The target is an archaeal [Fe-S]-binding protein.

Target sequence: MAKRLAILDANRCVGCQLCMLACSERLGFAGLNKSAIRVVSTGGVERGFTIIVCRACSDPPCARACPEDALRIREGGGVILIPDRCNGCGHCVEACDLGAIRLDEETQKPIVCVYCGYCADFCPHGVIALQEVGR

Starting minibinder sequence: QKRAKRIFRLLYRLFKRFKNHEELKKFFKEMEPEFFESFFYYFSELFEELLEYIEKEGDDDGDSEELRREFKKFLRIFREHMRKIYRKKFRQ

Structure prediction before any mutation:
Amino acid sequence: MAKRLAILDANRCVGCQLCMLACSERLGFAGLNKSAIRVVSTGGVERGFTIIVCRACSDPPCARACPEDALRIREGGGVILIPDRCNGCGHCVEACDLGAIRLDEETQKPIVCVYCGYCADFCPHGVIALQEVGR
Amino acid sequence: QKRAKRIFRLLYRLFKRFKNHEELKKFFKEMEPEFFESFFYYFSELFEELLEYIEKEGDDDGDSEELRREFKKFLRIFREHMRKIYRKKFRQ
């Protein structure tokens, strides 16, 4: 059964960015720029934070928008990037209603969640979890 | 317990990559001010709680002892660095 990240309680997010650091570290990078999950400030500590992450759509608009078929539909939901097919056009970024895809500034290819759940292992407040699609 | 140890090891690996490196400067330069306040506040308290937790729990293998020493060294350096940035951003 396919799994994806679920936001269990966004109100518990304190903006520590451990999830972003973990996602980047898994890929061998330090910092925040390569993370597929994003913590976005709505006004800092006082006004809170929002979590943006791929929700593994059953009919992903990012795949439909790709002119090179570089985003293959994953069985059970979401997409898998085929980097050699990507021409860097960015249509997938605009097509995602959640804003969960952005282009890597160095490669010009989309940063796509791989549904591993590593980021959730590092959330100290239980904001996110890896769950089966549909739950 | 397990979550705290896992977070400690993640931070330890990341900070080893950052120390005295252009990537550390880039990391802080690119951090938005709203995140910097949260980062300073949260990590300062988290590091002290992790140190206490690890000292309480860390007698069960020698690899934990080495990690504890390196973490304490890094924590001291990291907190001084964050305090300097905090003073510049908020105390001017």

All structures, and all judgments of whether a replacement strengthens, weakens or maintains binding, are computed rather than measured.

## Mutant 1: R13Y

R13Y, in binder helix 1, is predicted to bind more weakly than the starting design, which remains the baseline. A flexible cation gives way to a neutral aromatic ring, but neither design can be placed reliably on the target, so contacts cannot explain the loss.

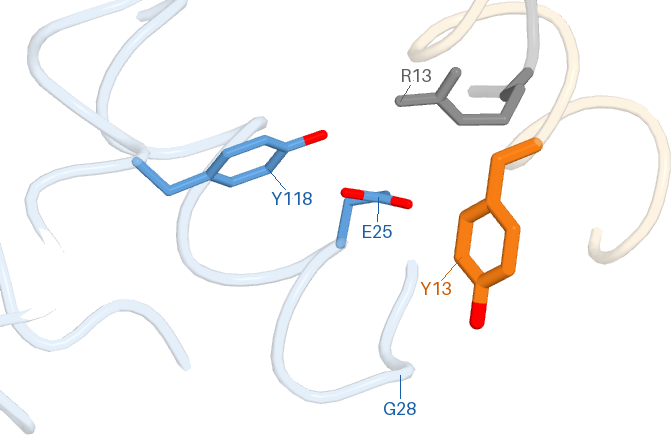
Close-up of R13Y, with the old side chain in gray, the new one in orange, and target Glu25, Gly28 and Tyr118 in blue. These views use one predicted model apiece and draw its polar contacts as dashes; the description keeps to bonds found in a majority of the models.

## Mutant 2: L11I

L11I leaves predicted binding about the same and is not kept. This helix 1 position stays aliphatic, with its branch point closer to the backbone, and the binding mode remains uncertain.

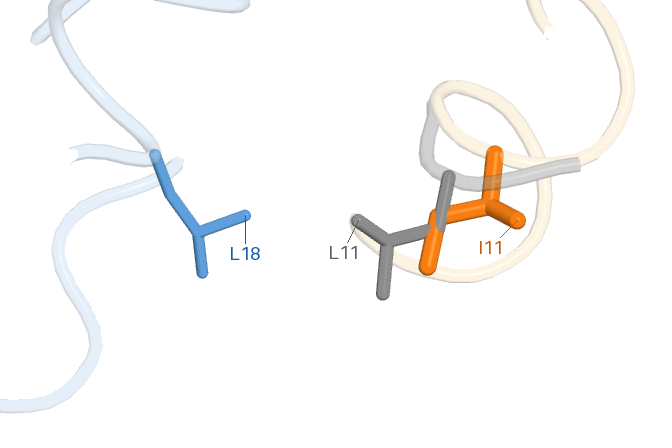
L11I beside target Leu18.

## Mutant 3: R13E/R17F/F35E

The combination R13E/R17F/F35E is computed to be unfavorable and is dropped. It removes two positive charges from helix 1 and adds an acid to both helices 1 and 3. Without a dependable model of either complex, the cause is unresolved.

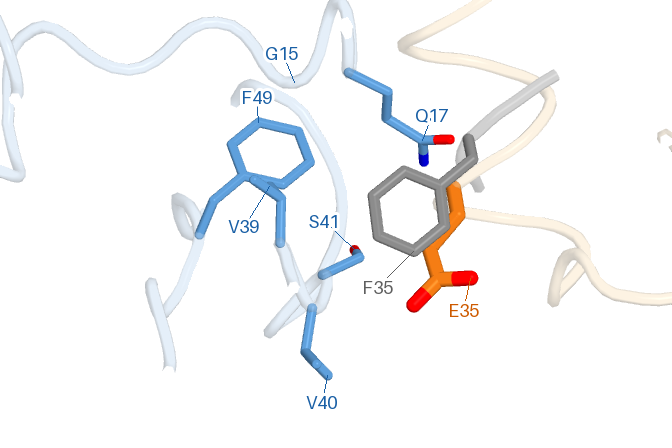
F35E with target Gln17, Val39, Ser41 and Phe49.

## Mutant 4: L14V/R17N/F27V

L14V/R17N/F27V is computed to be roughly neutral, so the baseline stands. All three replacements shrink side chains in helices 1 and 2. Since neither design docks convincingly, this says little about what a formed interface would tolerate.

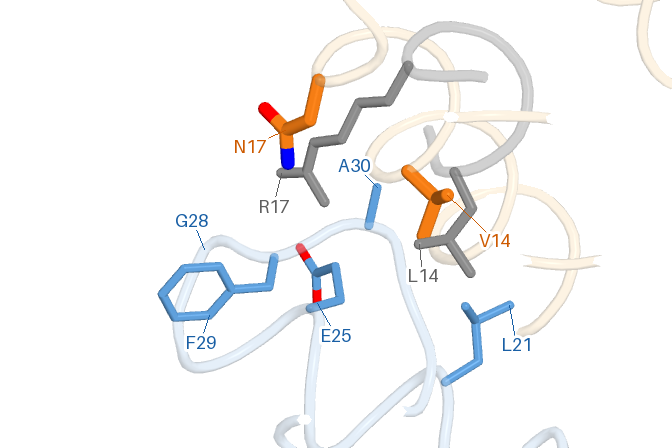
L14V/R17N near target Leu21, Glu25, Gly28 and Ala30.

## Mutant 5: F35L

With F35L, the design is predicted to bind far more tightly and becomes the baseline. A well-defined complex now emerges, in which Leu35 of helix 3 hydrogen-bonds through its backbone to target Gln17 and rests against target Gln17, Val39 and Phe49. Leucine probably fits this largely nonpolar patch better than the bulkier, rigid phenyl ring.

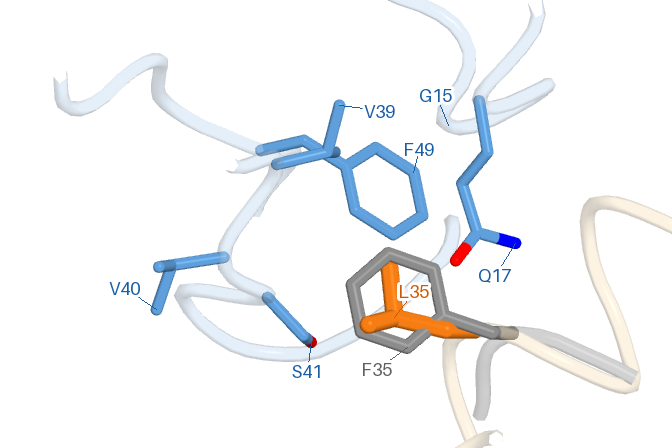
F35L among target Gln17, Val39 and Phe49.

## Mutant 6: M31L

M31L is computed to be strongly unfavorable, and methionine is retained. Met31 lies in a binder loop against target Leu32, whereas the mutant has no reliable placement. Both side chains are hydrophobic, so the loop may need the flexible, unbranched shape of methionine.

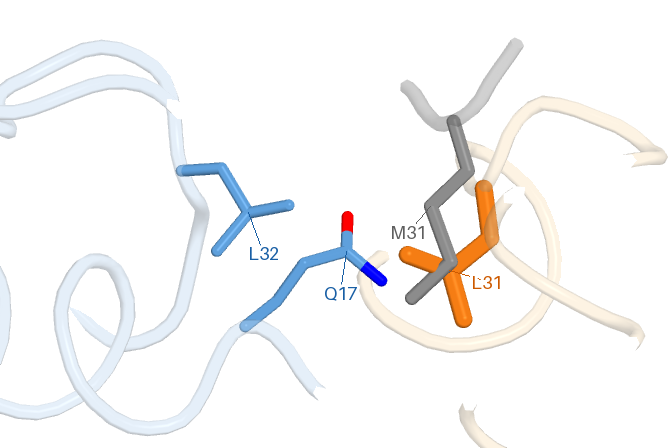
M31L beside target Gln17 and Leu32.

## Mutant 7: L10V

Predicted binding changes little with L10V, which is not adopted. Leu10 in helix 1 contacts target Leu21, Ala22, Glu25 and Phe122, and valine keeps all but Ala22. Binder Phe43 also loses touch with target Leu18. A smaller aliphatic group appears adequate at position 10.

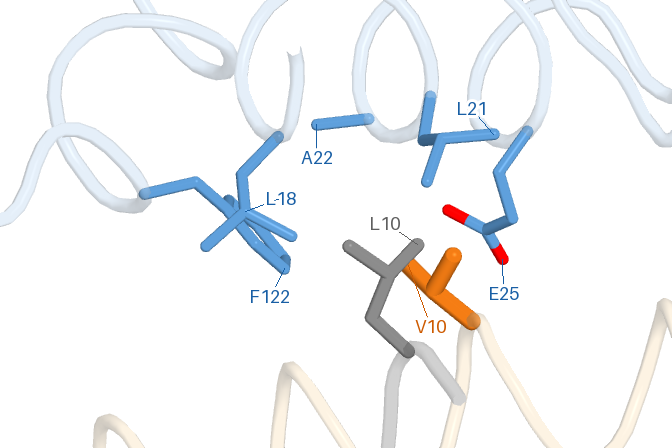
L10V with target Leu21, Ala22, Glu25 and Phe122.

## Mutant 8: R3M

R3M is predicted to bind about as tightly as the baseline and is set aside. Arg3, early in helix 1, only grazes target Pro124, and methionine lies just as loosely along target Asp121 to Pro124. Elsewhere, binder Leu14 gains contact with target Glu25, while binder Met31 leaves target Leu32, suggesting that the latter contact alone does not explain the effect of M31L.

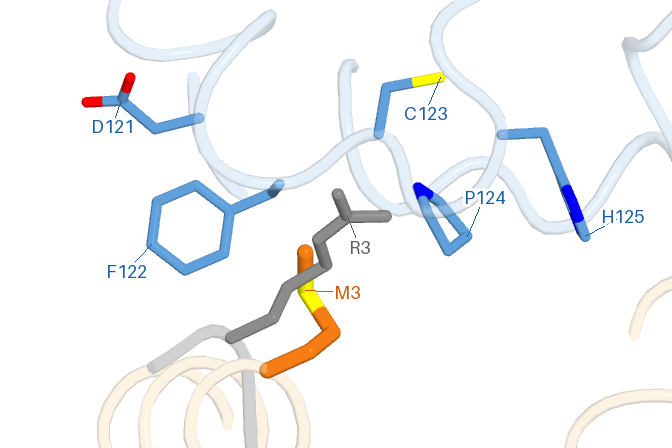
R3M near target Asp121, Phe122, Cys123 and Pro124.

## Mutant 9: L10Y/R13K/R17L

L10Y/R13K/R17L, all in helix 1, is predicted to bind far more weakly and is discarded. In the baseline, Leu10 sits against the target helices, Arg13 forms a salt bridge with target Glu25, and Arg17 hydrogen-bonds to the backbone of target Gly28. The mutant loses its defined binding mode. Tyrosine may crowd the site, lysine has less reach, and a leucine side chain cannot hydrogen-bond, but these effects cannot be separated.

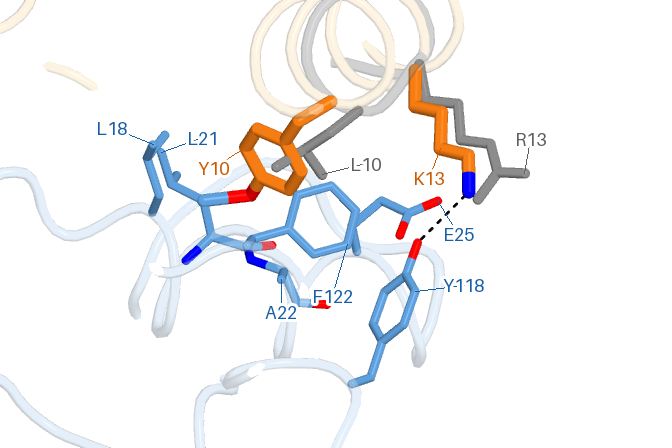
L10Y/R13K with target Leu21, Glu25, Tyr118 and Phe122.

## Mutant 10: K88R

K88R has essentially no computed effect and is not kept. It preserves a positive charge in helix 4, where neither side chain makes lasting contact with the target.

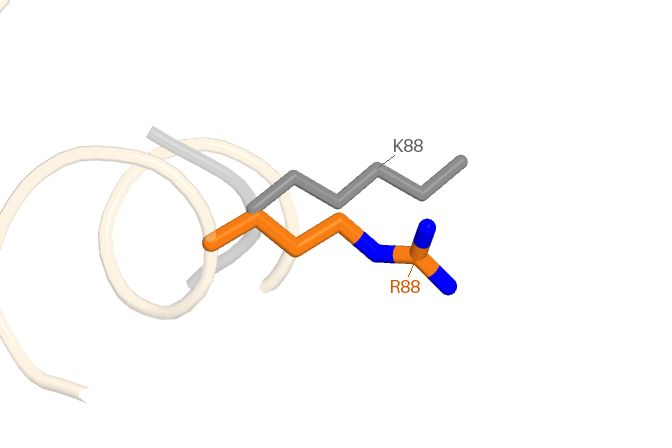
K88R, with no target residue near enough to show.

## Mutant 11: S38G

S38G is computed to be favorable and joins F35L in the baseline. Ser38 in helix 3 lies against target Gly15 and Phe49, whereas glycine only brushes that surface. Binder Leu35 now also reaches target Val40 and Ser41, and binder Leu14 meets target Glu25. Removing the side chain may let these residues settle closer, outweighing the loss of binder Met31's contact with target Leu32 and binder Glu34's hydrogen bond to the target Gly44 backbone.

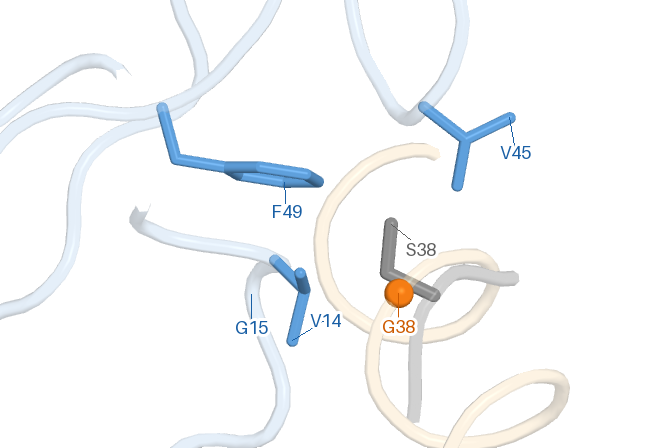
S38G among target Val14, Gly15, Val45 and Phe49.

## Mutant 12: L35E

Much weaker binding is predicted for L35E, so leucine stays. Glutamate still touches target Gln17 but loses the hydrogen bond to it, along with the packing against target Val39, Val40, Ser41 and Phe49. Neighboring binder Glu34 loses its hydrogen bond to target Ser41 and its contact with target Gly43. A likely cause is the cost of burying a charge in a patch suited to an aliphatic group.

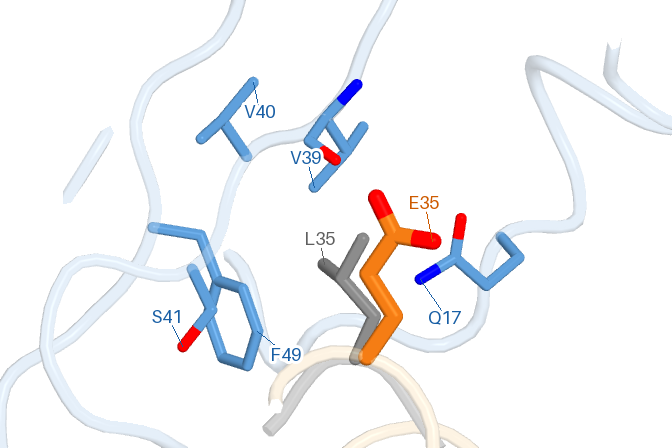
L35E with target Gln17, Val39, Val40, Ser41 and Phe49.

## Mutant 13: R3W

R3W is about neutral for predicted binding and is not carried forward. In this baseline, Arg3 contacts target Pro124 and hydrogen-bonds to its backbone, and tryptophan keeps only the contact. Together with R3M, this suggests that the position is permissive.

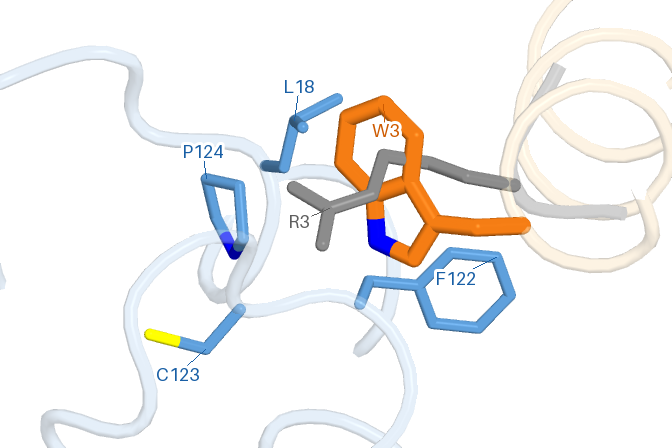
R3W near target Phe122, Cys123 and Pro124.

## Mutant 14: F18W

F18W leaves computed binding largely unchanged, and the baseline stands. Either ring extends from a binder loop onto target Ala30, while binder Arg17 loses contact with target Phe29 in the mutant. The larger indole finds no additional partner.

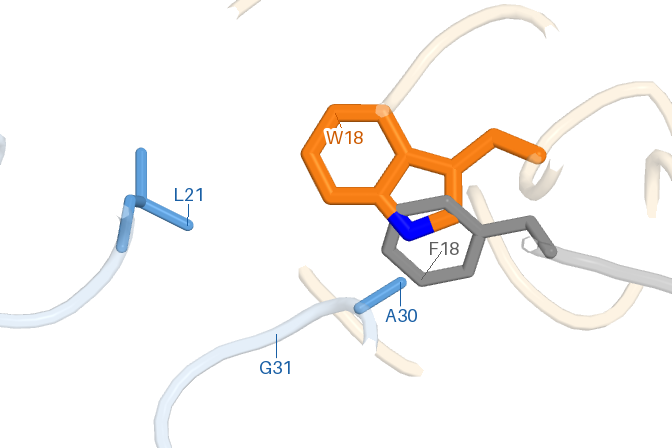
F18W beside target Leu21, Ala30 and Gly31.

## Mutant 15: F39H

The F39H mutant is predicted to bind far more weakly and is rejected. Phe39 in helix 3 shares a main-chain hydrogen bond with target Gly15, but with histidine the binder cannot be positioned reliably. That bond needs no particular side chain and does not explain the result. The nonpolar ring may instead help hold helix 3 in place.

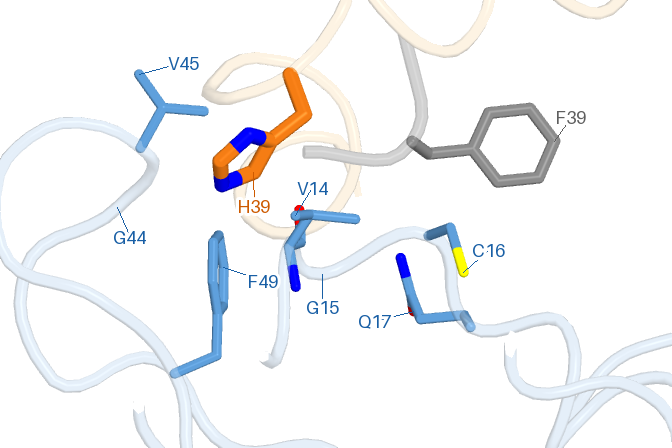
F39H superimposed on the baseline pose, with target Gly15, Cys16, Gln17 and Phe49.

## Mutant 16: F43L

F43L is computed to be unfavorable, and phenylalanine is retained. Phe43 in helix 3 rests on target Leu18, whereas leucine has no persistent partner on the target. Binder Leu35 also withdraws from target Val40 and Ser41, suggesting that the ring's reach helps seat the whole helix.

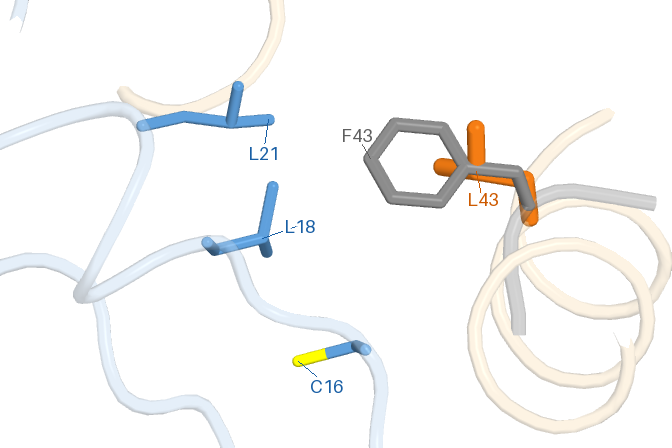
F43L with target Cys16, Leu18 and Leu21.

## Mutant 17: L10H/E37D/F39A

L10H/E37D/F39A is computed to be highly unfavorable and is not kept. The binder shifts, and His10 hydrogen-bonds to the target Asp121 backbone, giving up leucine's contacts with target Leu21, Ala22 and Glu25. In helix 3, Asp37 preserves the hydrogen bond to target Val45, but Ala39 loses the one to target Gly15. Binder Arg6 switches its hydrogen bond from target Asp121 to Pro124. Lost hydrophobic bulk at positions 10 and 39 is a plausible cause, although no replacement is tested alone.

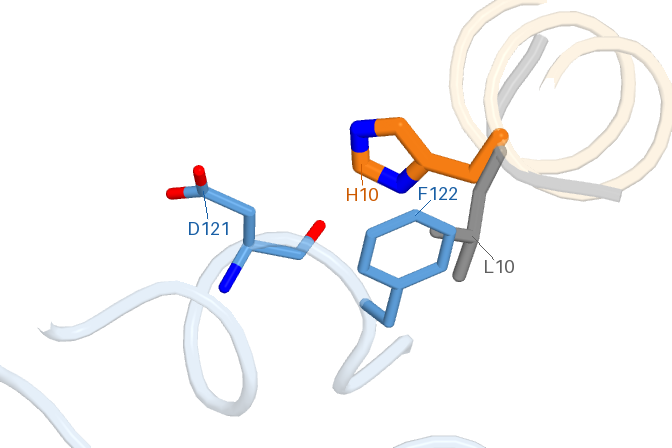
L10H near target Asp121 and Phe122, with the previous binder superimposed on the new pose.

## Mutant 18: L14I/I85Q/F90I

L14I/I85Q/F90I is predicted to bind more tightly, and all three replacements enter the baseline. Ile14 in helix 1 contacts target Leu21, Glu25 and Ala30, just as leucine does, while binder Leu10 loses contact with target Leu21. Positions 85 and 90 in helix 4 have no sustained target contact before or after. The contacts therefore do not explain the gain, and no single replacement can be credited.

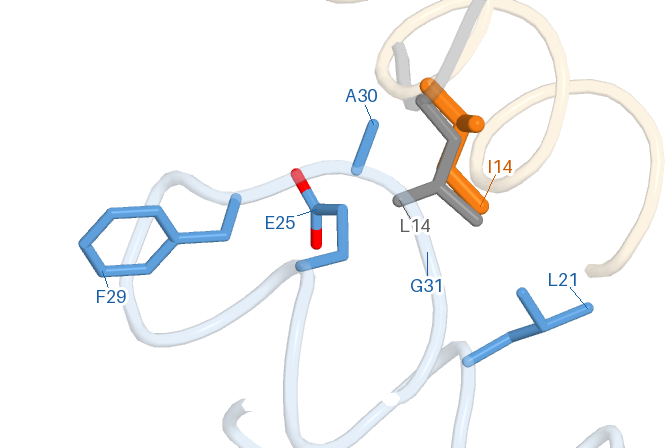
L14I among target Leu21, Glu25 and Ala30.

## Mutant 19: D61E

D61E makes no appreciable difference to predicted binding and is not adopted. It lengthens an acidic side chain in a part of helix 3 where neither residue engages the target steadily.

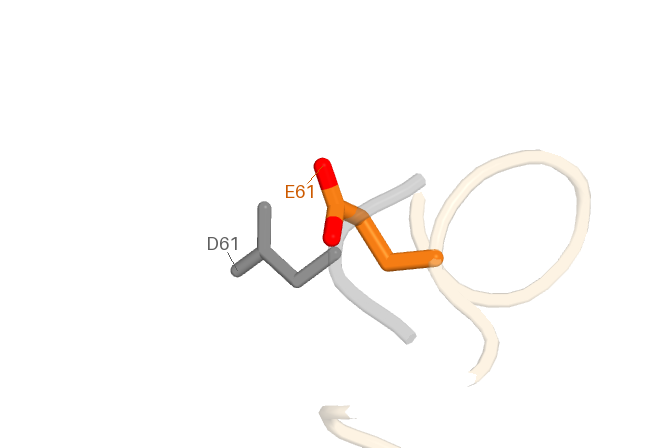
D61E, with no target residue close enough to appear.

## Final design and target preferences

The best design carries L14I/F35L/S38G/I85Q/F90I. It has a confidently modelled interface and is predicted to bind far more tightly than the starting design.

Final sequence: QKRAKRIFRLLYRIFKRFKNHEELKKFFKEMEPELFEGFFYYFSELFEELLEYIEKEGDDDGDSEELRREFKKFLRIFREHMRKQYRKKIRQ

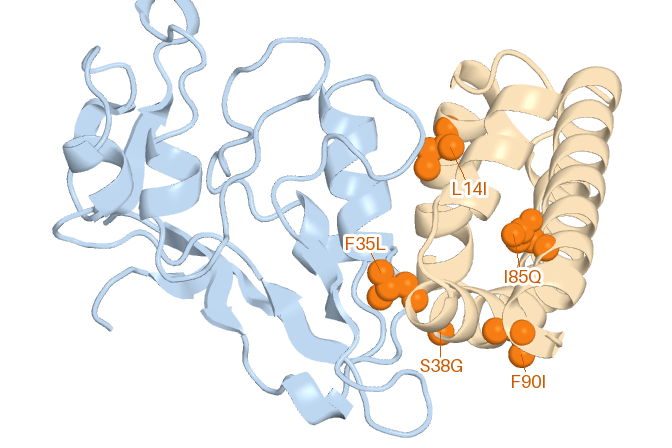
The final complex, with the target in pale blue, the binder in pale orange and the side chains that differ from the start as orange spheres.

The predictions favor an interface carried mainly by binder helices 1 and 3. In helix 3, they favor leucine at 35 against target Val39, Val40, Ser41 and Phe49, glycine at 38, and phenylalanine at 39 and 43, the latter reaching target Leu18. Binder Glu34 and Glu37 add hydrogen bonds to target Ser41 and Val45, and binder Tyr41 and Tyr42 add packing, though none of these is tested alone.

In helix 1, the models favor aliphatic side chains at 10 and 14, facing the target helix that bears Leu21 and Glu25. Binder Arg13 and Arg17 form salt bridges with that glutamate, and binder Arg6 hydrogen-bonds to the target Asp121 backbone. Binder Phe18 and Phe27 cover the target loop from Ala30 to Leu32, and methionine is preferred at binder position 31. The replacements tried at binder positions 3, 61 and 88 matter little.

The predictions argue against glutamate or phenylalanine at binder position 35, histidine at 39, and leucine at 31 or 43. Polar rings at 10, alanine at 39 and loss of the arginines at 13 and 17 also warrant caution, although that evidence comes mostly from combined replacements.